Engineer: The target is the DUF1311 domain-containing protein from Campylobacter concisus.

Target sequence: MKKLLTVVLFLNIALYGQTELTIATKECLKKASNTQDIEECISANQPKTEVQEIIENLKKKTPACKGISTLDMEECASIEEKVYDEILNKEYKEAMNGLKVQKIKNNLKDAQRKWIAYRDAKCIAEHPLPMYNNTETLGHSYCLINTIKQRAEELANIVENLEYYNRFTFLDKE

Starting minibinder sequence: SIFFREKKKQLKFDIKLLPEAVEEFEEDIKDLTPDEKIKKILIIIVVKKYILKLTKKLKKMMKRRDDDDDDDDD

The two are predicted to dock like this:
Amino acid sequence: MKKLLTVVLFLNIALYGQTELTIATKECLKKASNTQDIEECISANQPKTEVQEIIENLKKKTPACKGISTLDMEECASIEEKVYDEILNKEYKEAMNGLKVQKIKNNLKDAQRKWIAYRDAKCIAEHPLPMYNNTETLGHSYCLINTIKQRAEELANIVENLEYYNRFTFLDKE
Amino acid sequence: SIFFREKKKQLKFDIKLLPEAVEEFEEDIKDLTPDEKIKKILIIIVVKKYILKLTKKLKKMMKRRDDDDDDDDD
Repeated sequence: MKKLLTVVLFLNIALYGQTELTIATKECLKKASNTQDIEECISANQPKTEVQEIIENLKKKTPACKGISTLDMEECASIEEKVYDEILNKEYKEAMNGLKVQKIKNNLKDAQRKWIAYRDAKCIAEHPLPMYNNTETLGHSYCLINTIKQRAEELANIVENLEYYNRFTFLDKE
Repeated sequence: SIFFREKKKQLKFDIKLLPEAVEEFEEDIKDLTPDEKIKKILIIIVVKKYILKLTKKLKKMMKRRDDDDDDDDD
């Protein structure tokens, strides 16, 4: 009796595929009373992104991610930082290659240099003892990760709007 | 950009999911009292409006891709 019920439950889960996220979203929506609740239900139950899957796969291959020392935790977090840094650099290169107005390209290059200095200063100011203990190490690492991720998204938005920025050809007039 | 591909996949997921939830809500309310039905019907209307908002956003993203770049193939 129990084994048959267990098999039926597993078969139902396998047949629905992404059923756990779907069920969680539907249950959340049953309690919703306004648009804000609906948006929260949807955002809370999103599937993993392609980037998150890449990071998870890389972490599975990294012995430090199974460790518990402060150095292990820093090394494991650096995987995520490196992935977002590579994405950021790709988006920056796409923006610089796609922008046609030299004054806008120069301003973006200057902004990127200043952003690097801002990132480093911010994360030290917010997490002044980065190797003090596991909490401070993770705090500093995720400050870097989140700041890099946000900048990569900003650069991607420029790439998506290249047509708009390339209309400002008058800025290059001497 | 990977971020726009992820946003497009996210919108497609939500646009597929939300009509299924609406069907379940419409089935669940058949036996409720009129007062209880009114509250649930209002939620259904809000969800349907939200689906339209997401559909318009996805169409805008698909049109921009068609205008700018067909070089996503390897």

Analyst: None of these binders has been made or tested, so all structures and binding outcomes are computed predictions.

Engineer: Is F4Y/Q10E/F13L harmful or helpful to the complex with the target?

Analyst: Harmful, by prediction, so the starting design remains the baseline. The mutations add a hydroxyl, introduce a negative charge and remove an aromatic ring, all in the binder's first helix. Neither design docks convincingly, so contacts cannot explain the drop.

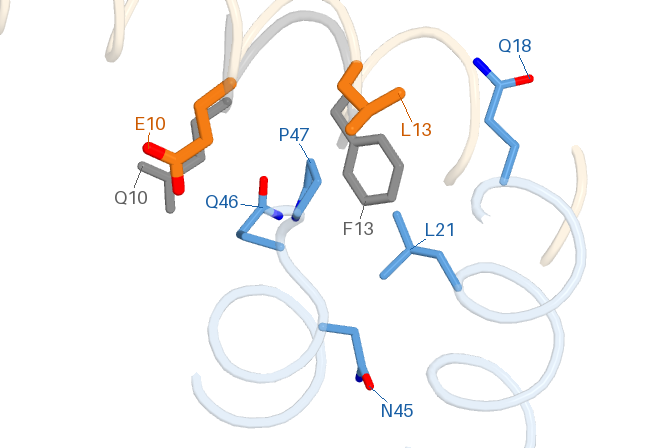
F13L and Q10E near target Gln18, Leu21, Gln46 and Pro47, with old side chains gray, new ones orange and target residues blue. In every panel, a dashed line is a polar contact in that particular model; the text goes by what most predictions agree on, which may be fewer bonds.

Engineer: I'm thinking about R5L/E6V/I43D. Worth it?

Analyst: Probably not; binding is predicted to fall. Two charged residues in the first helix become hydrophobic, and an isoleucine in the second becomes acidic. There is still no reliable placement on the target to interpret, and the baseline stands.

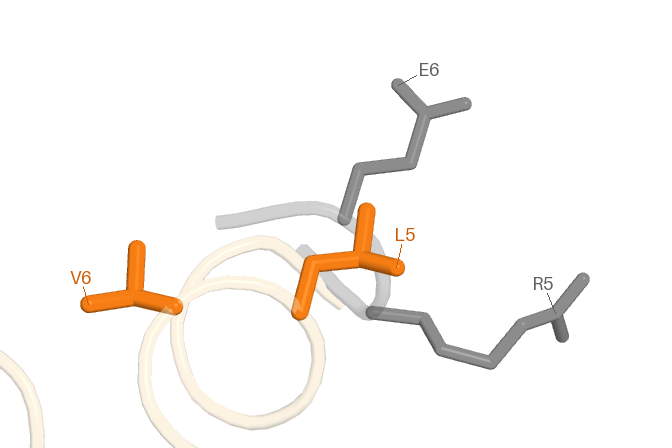
R5L and E6V, with the old binder laid onto the new pose and no target residue close enough to draw.

Engineer: Is the E6D mutant predicted to be the better binder?

Analyst: Yes, predicted better, and it becomes the baseline. The binder now has a defined position, with Asp6 in its first helix resting against target Thr49 and Glu50 and hydrogen bonding to the Glu50 backbone. The shorter side chain may hold its carboxylate more steadily at that backbone, despite the nearby negative charge of Glu50.

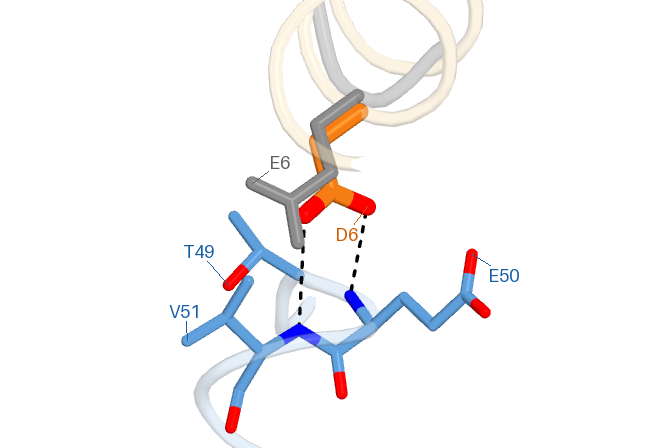
E6D beside target Thr49, Glu50 and Val51.

Engineer: Weaker or stronger: the binder with K9H/F13H/V46R?

Analyst: Stronger, as modelled, and all three carry forward. In the first helix, Lys9 only grazes target Glu50, whereas His9 lies against Pro47. Binder His13 keeps the phenylalanine's contact with Pro47 but gives up Leu21. In the second helix, Arg46 trades the valine's packing on target Ile38 for hydrogen bonds to the backbone of Ala32 and Ser33, a natural role for a long donor side chain.

The binder also shifts: its Leu17 meets target Glu20 and Leu21, its Ile43 meets Lys30, and its Leu18 leaves Ile42. No single mutation can take the credit.

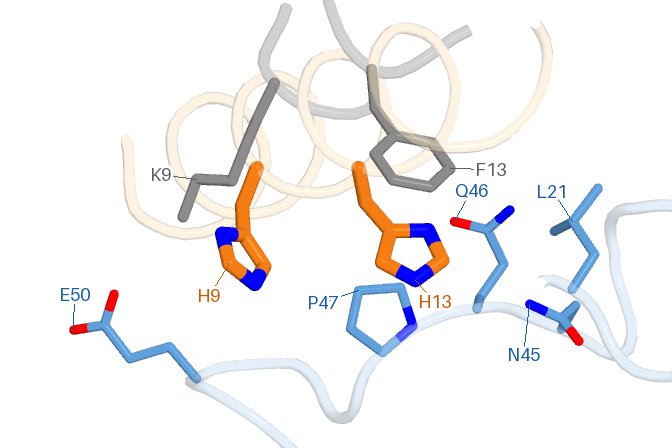
K9H and F13H with target Leu21, Asn45, Gln46, Pro47 and Glu50.

Engineer: Predict the direction in which E20M/E23Y/K48H shifts affinity.

Analyst: Downward; predicted affinity drops sharply, so the baseline holds. Binder Met20 settles against target Thr19 and Glu20, where the glutamate only brushes Thr19. Binder His48 newly reaches target Leu5 and Leu9, and position 23 has no lasting contact either way. The binder moves, however, and its Glu24 and Phe25 both lose target Lys26, while its Leu17 switches partners. That rearrangement may cost more than the new contacts return.

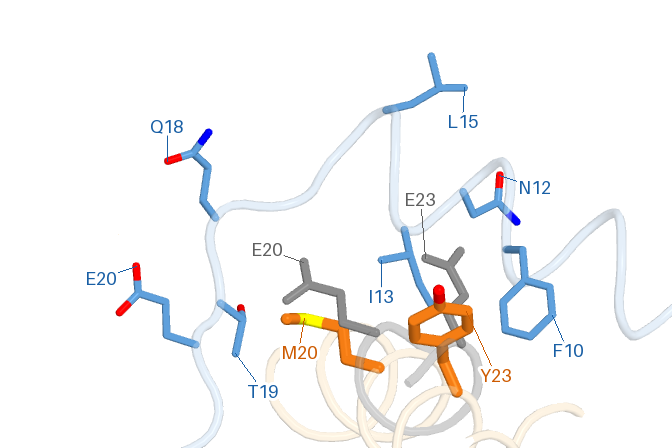
E20M and E23Y with target residues including Gln18, Thr19 and Glu20.

Engineer: Does E20S/R64M help or harm the complex?

Analyst: Neither; it is predicted to be roughly neutral and is not kept. Binder Ser20 loses a faint touch on target Thr19. Late in the second helix, Met64 merely skims target Asn161, to which Arg64 hydrogen bonds. That bond appears dispensable.

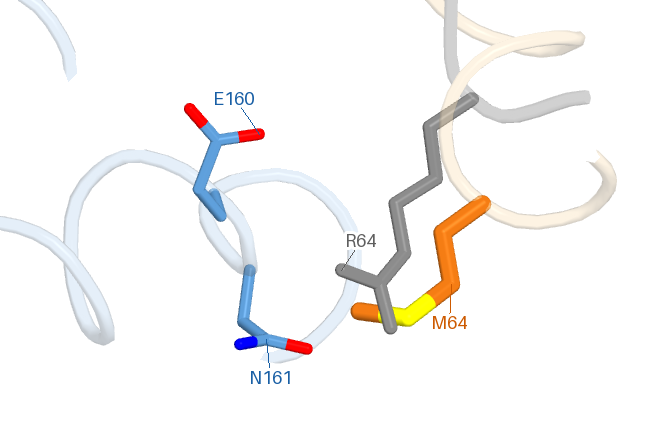
R64M beside target Glu160 and Asn161.

Engineer: What about R5F? Is that worth making?

Analyst: Probably not; binding is expected to weaken, so Arg5 stays. It forms a salt bridge with target Glu50, while phenylalanine makes only glancing contact with Glu50 and Asn12. An uncharged ring cannot replace that pairing, and a new bridge from binder Arg65 to target Glu160 apparently fails to compensate.

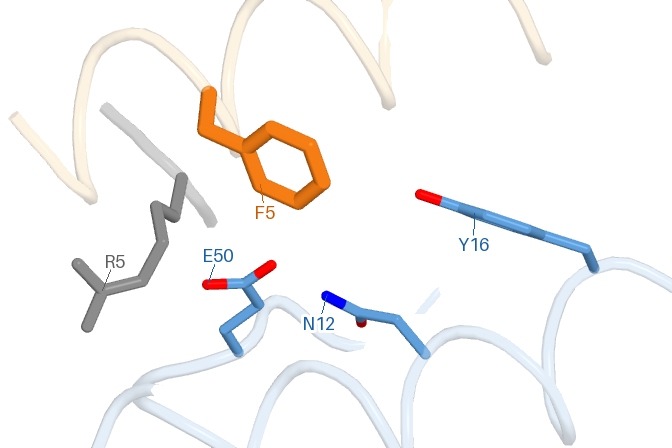
R5F with target Asn12, Tyr16 and Glu50.

Engineer: Is D6R/R64H predicted to bind better than the baseline?

Analyst: No, predicted far worse, and it is dropped. The mutant has no dependable binding position, whereas the baseline bonds to the target's Glu50 backbone through Asp6 and to Asn161 through Arg64. Since methionine is tolerated at 64, the likelier cause is bulky arginine replacing a small hydrogen bond acceptor at 6, though the mutations are not separated.

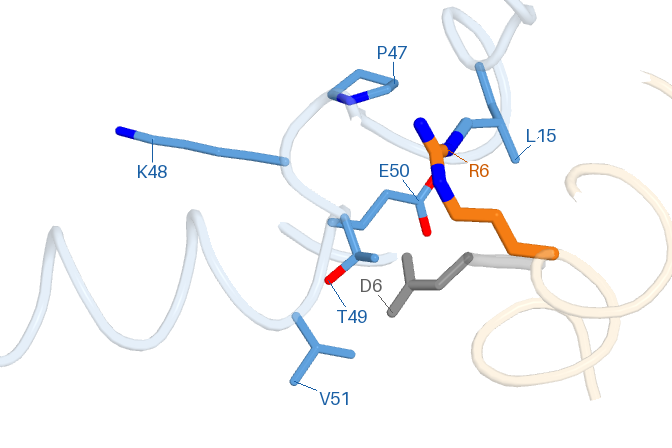
D6R with target Pro47, Lys48, Thr49, Glu50 and Val51.

Engineer: Weaker or stronger with R5Y/F25W/R64L?

Analyst: Much weaker in the prediction, with no settled docking, so none is kept. In the baseline, Phe25 of the first helix lies across target Lys26, Leu29 and Lys30, where leucine and the lysine stems offer a nonpolar surface. Tryptophan may be too large there, but the binder also gives up the Arg5 salt bridge and the Arg64 hydrogen bond, so the cause is uncertain.

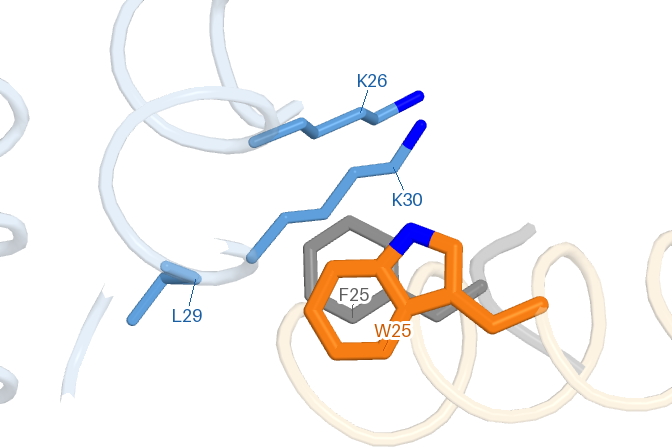
F25W with target Lys26, Leu29 and Lys30.

Engineer: Which way does S1A/R64K move affinity?

Analyst: Downward; a large drop is predicted, and the baseline is unchanged. This mutant also cannot be placed reliably. Ser1, at the binder's N-terminus, hydrogen bonds to target Glu91, and alanine has no hydroxyl to offer. Because the bond from binder Arg64 to target Asn161 seems dispensable, I suspect the serine, although lysine at 64 could do harm of its own.

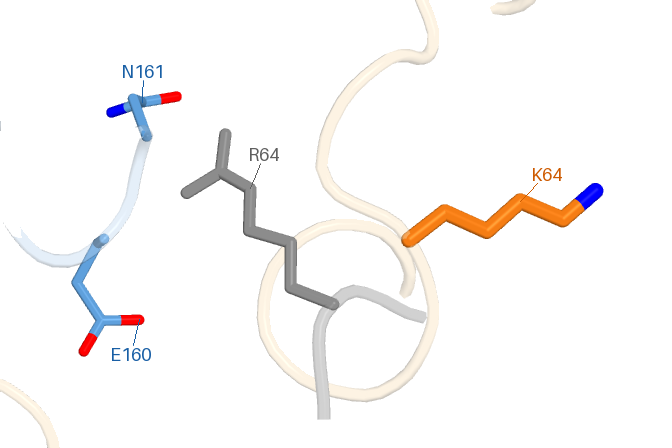
R64K near target Glu160 and Asn161, with the mutant laid onto the earlier design's pose.

Engineer: Is D28E harmful or helpful?

Analyst: Neither; predicted binding is about the same, so Asp28 stays in the first helix. It scarcely reaches target Lys30, while the longer glutamate forms a salt bridge. Surface charges are already well solvated by water, which may be why pairing them adds so little.

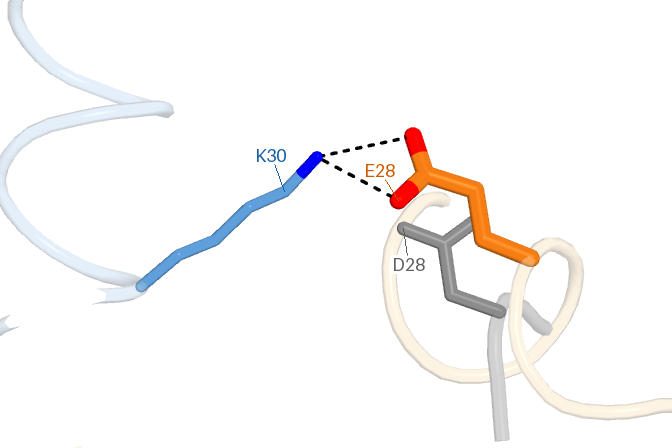
D28E beside target Lys30.

Engineer: I'm considering E20K/I43M. Worth it?

Analyst: Not for binding; no real change is expected, and the baseline stays. Binder Lys20 turns a light touch on target Thr19 into a backbone hydrogen bond, and Met43 leans on target Lys30 as isoleucine does. Binder His13 and Leu17 pick up target Gln18, while binder Phe3 loses Tyr84. These changes may cancel, or each may matter little.

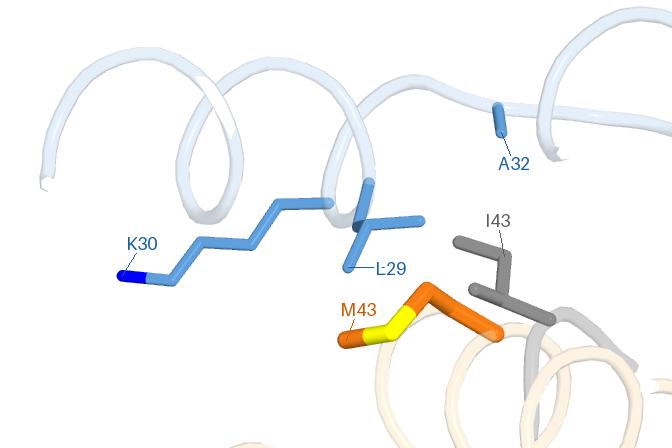
I43M with target Leu29, Lys30 and Ala32.

Engineer: Is the F3I/I43S mutant predicted to be the better binder?

Analyst: Yes, predicted better, making it the new baseline. Binder Ile3 retains the phenylalanine's packing against target Ile87, Ala152, Glu153 and Ala156, losing only Tyr84. Binder Ser43 stays against target Lys30 and adds a hydrogen bond to its backbone. A compact hydrophobe seems sufficient at the first site, and a small hydroxyl may suit the second, but their contributions cannot be separated.

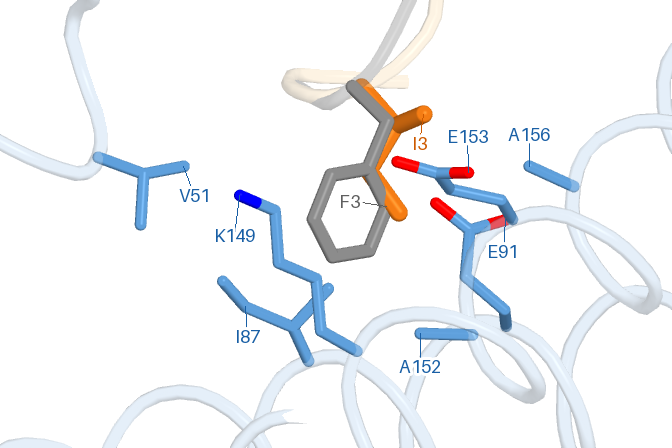
F3I with target residues including Ile87, Ala152, Glu153 and Ala156.

Engineer: Weaker or stronger: the binder with R5K/D67K?

Analyst: Weaker, as computed, so neither is adopted. Binder Lys5 keeps the positive charge but hardly meets target Glu50, and the salt bridge disappears. Position 67 in the second helix has no stable contact with either side chain. This suggests that arginine's reach and forked tip matter at 5, although the charge reversal at 67 could contribute.

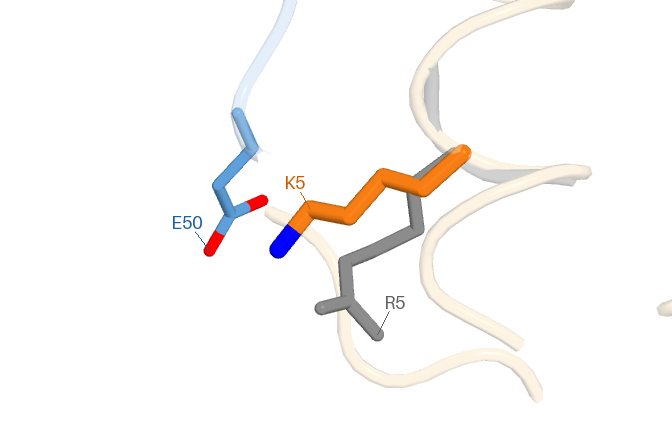
R5K beside target Glu50.

Engineer: Predict the direction of the affinity shift for D6E/R64Y.

Analyst: Downward; affinity is predicted to drop, and the baseline holds. Binder Glu6 keeps the aspartate's hydrogen bonds to the target backbone at Glu50 and Val51, and even adds one to Thr49. Binder Tyr64 brushes target Glu160 and Asn161, where this baseline's arginine has no persistent contact. Nearby, binder Ile2 loses target Ile87, while Ser1 and Ile3 gain target Glu160 and Tyr84, respectively. The contacts don't clearly explain the result, but it agrees with the earlier preference for aspartate at 6.

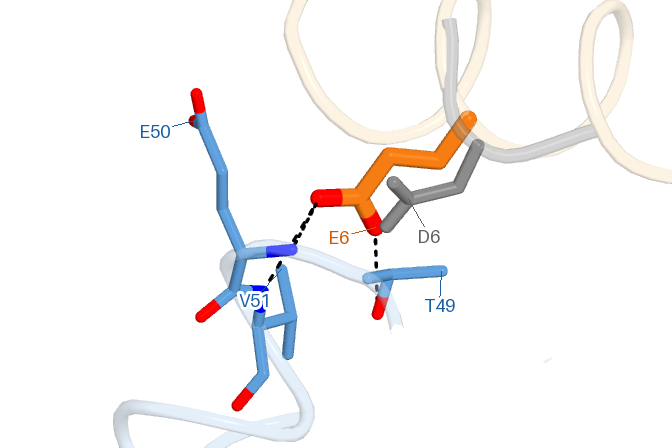
D6E with target Thr49, Glu50 and Val51.

Engineer: Is K7R/D14N harmful or helpful to the complex?

Analyst: Helpful, by prediction, and both join the baseline. In the first helix, Lys7 simply rests on target Glu153. Arg7 hydrogen bonds to that residue's backbone and to Asn157, and forms a salt bridge with Glu160. Binder Asn14 preserves the aspartate's hydrogen bond to target Gln46. Elsewhere, binder Ile3 gains target Glu91, and binder Lys53 loses its bridge to Glu39. Arginine's ability to engage several partners is a plausible explanation, though K7R is not seen alone.

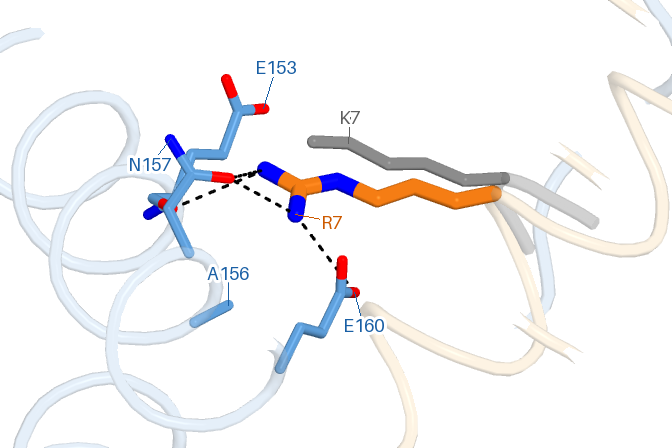
K7R with target Glu153, Ala156, Asn157 and Glu160.

Engineer: How about D6P/Q10T? Worth it?

Analyst: Probably not; binding is predicted to fall steeply, with no trustworthy docking, and the mutant is set aside. Proline lacks the carboxylate that binder Asp6 presents to the target backbone at Glu50 and Val51, and it may distort the helix. Threonine may be too short to reproduce binder Gln10's hydrogen bond and packing with target Gln46. Either could be responsible.

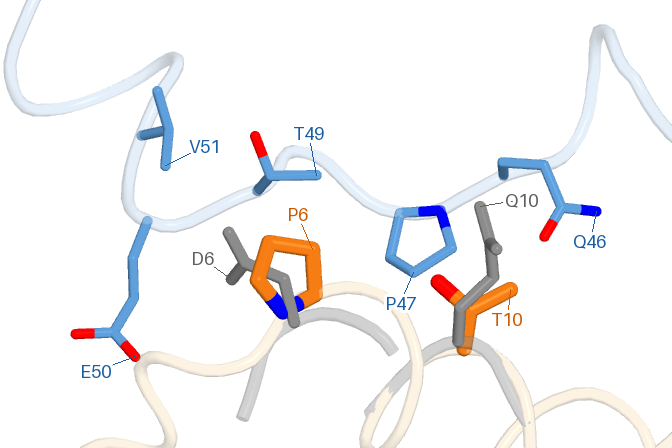
D6P and Q10T near target Gln46, Pro47, Thr49, Glu50 and Val51, with the mutant laid onto the earlier design's pose.

Engineer: Which design comes out best overall?

Analyst: The one carrying F3I/E6D/K7R/K9H/F13H/D14N/I43S/V46R. It is predicted to bind far better than the start, with a confidently modelled interface.

Final sequence: SIIFRDRKHQLKHNIKLLPEAVEEFEEDIKDLTPDEKIKKILSIIRVKKYILKLTKKLKKMMKRRDDDDDDDDD

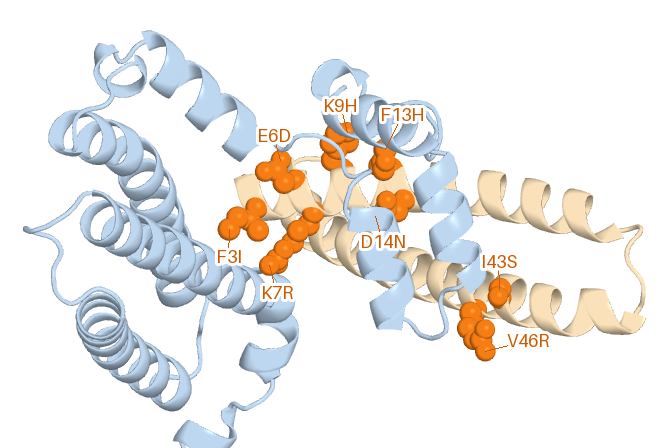
The whole final complex, with the target pale blue, the binder pale orange and side chains that differ from the start as orange spheres.

Engineer: So what does this target want from a binder?

Analyst: The predictions favor a closely fitted start to the first helix. The clearest evidence, from single mutations, supports a short aspartate at 6 for the target's Glu50 and Val51 backbone, and arginine at 5 for the Glu50 side chain. Combined mutations suggest serine at 1 for target Glu91, a compact hydrophobe at 3 for Ile87, Ala152 and Ala156, and arginine at 7 for Glu153, Asn157 and Glu160.

Farther along, the favored design puts histidines at 9 and 13 against target Pro47, and amides at 10 and 14 against Gln46. Binder Leu17 covers target Thr19 to Leu21, and binder Phe25 covers Lys26, Leu29 and Lys30. In the second helix, Ser43 and Arg46 hydrogen bond to the target backbone, while Tyr50, never varied, rests on target Thr35, Ile38, Glu39 and Ile42.

The predictions argue against replacing binder Arg5, even with lysine, and against longer side chains or proline at 6. Less certainly, they discourage removing the hydroxyl at 1, enlarging Phe25 or pulling it away from target Lys26. Extra polar contacts from binder positions 20 and 28 bring no evident gain in predicted binding.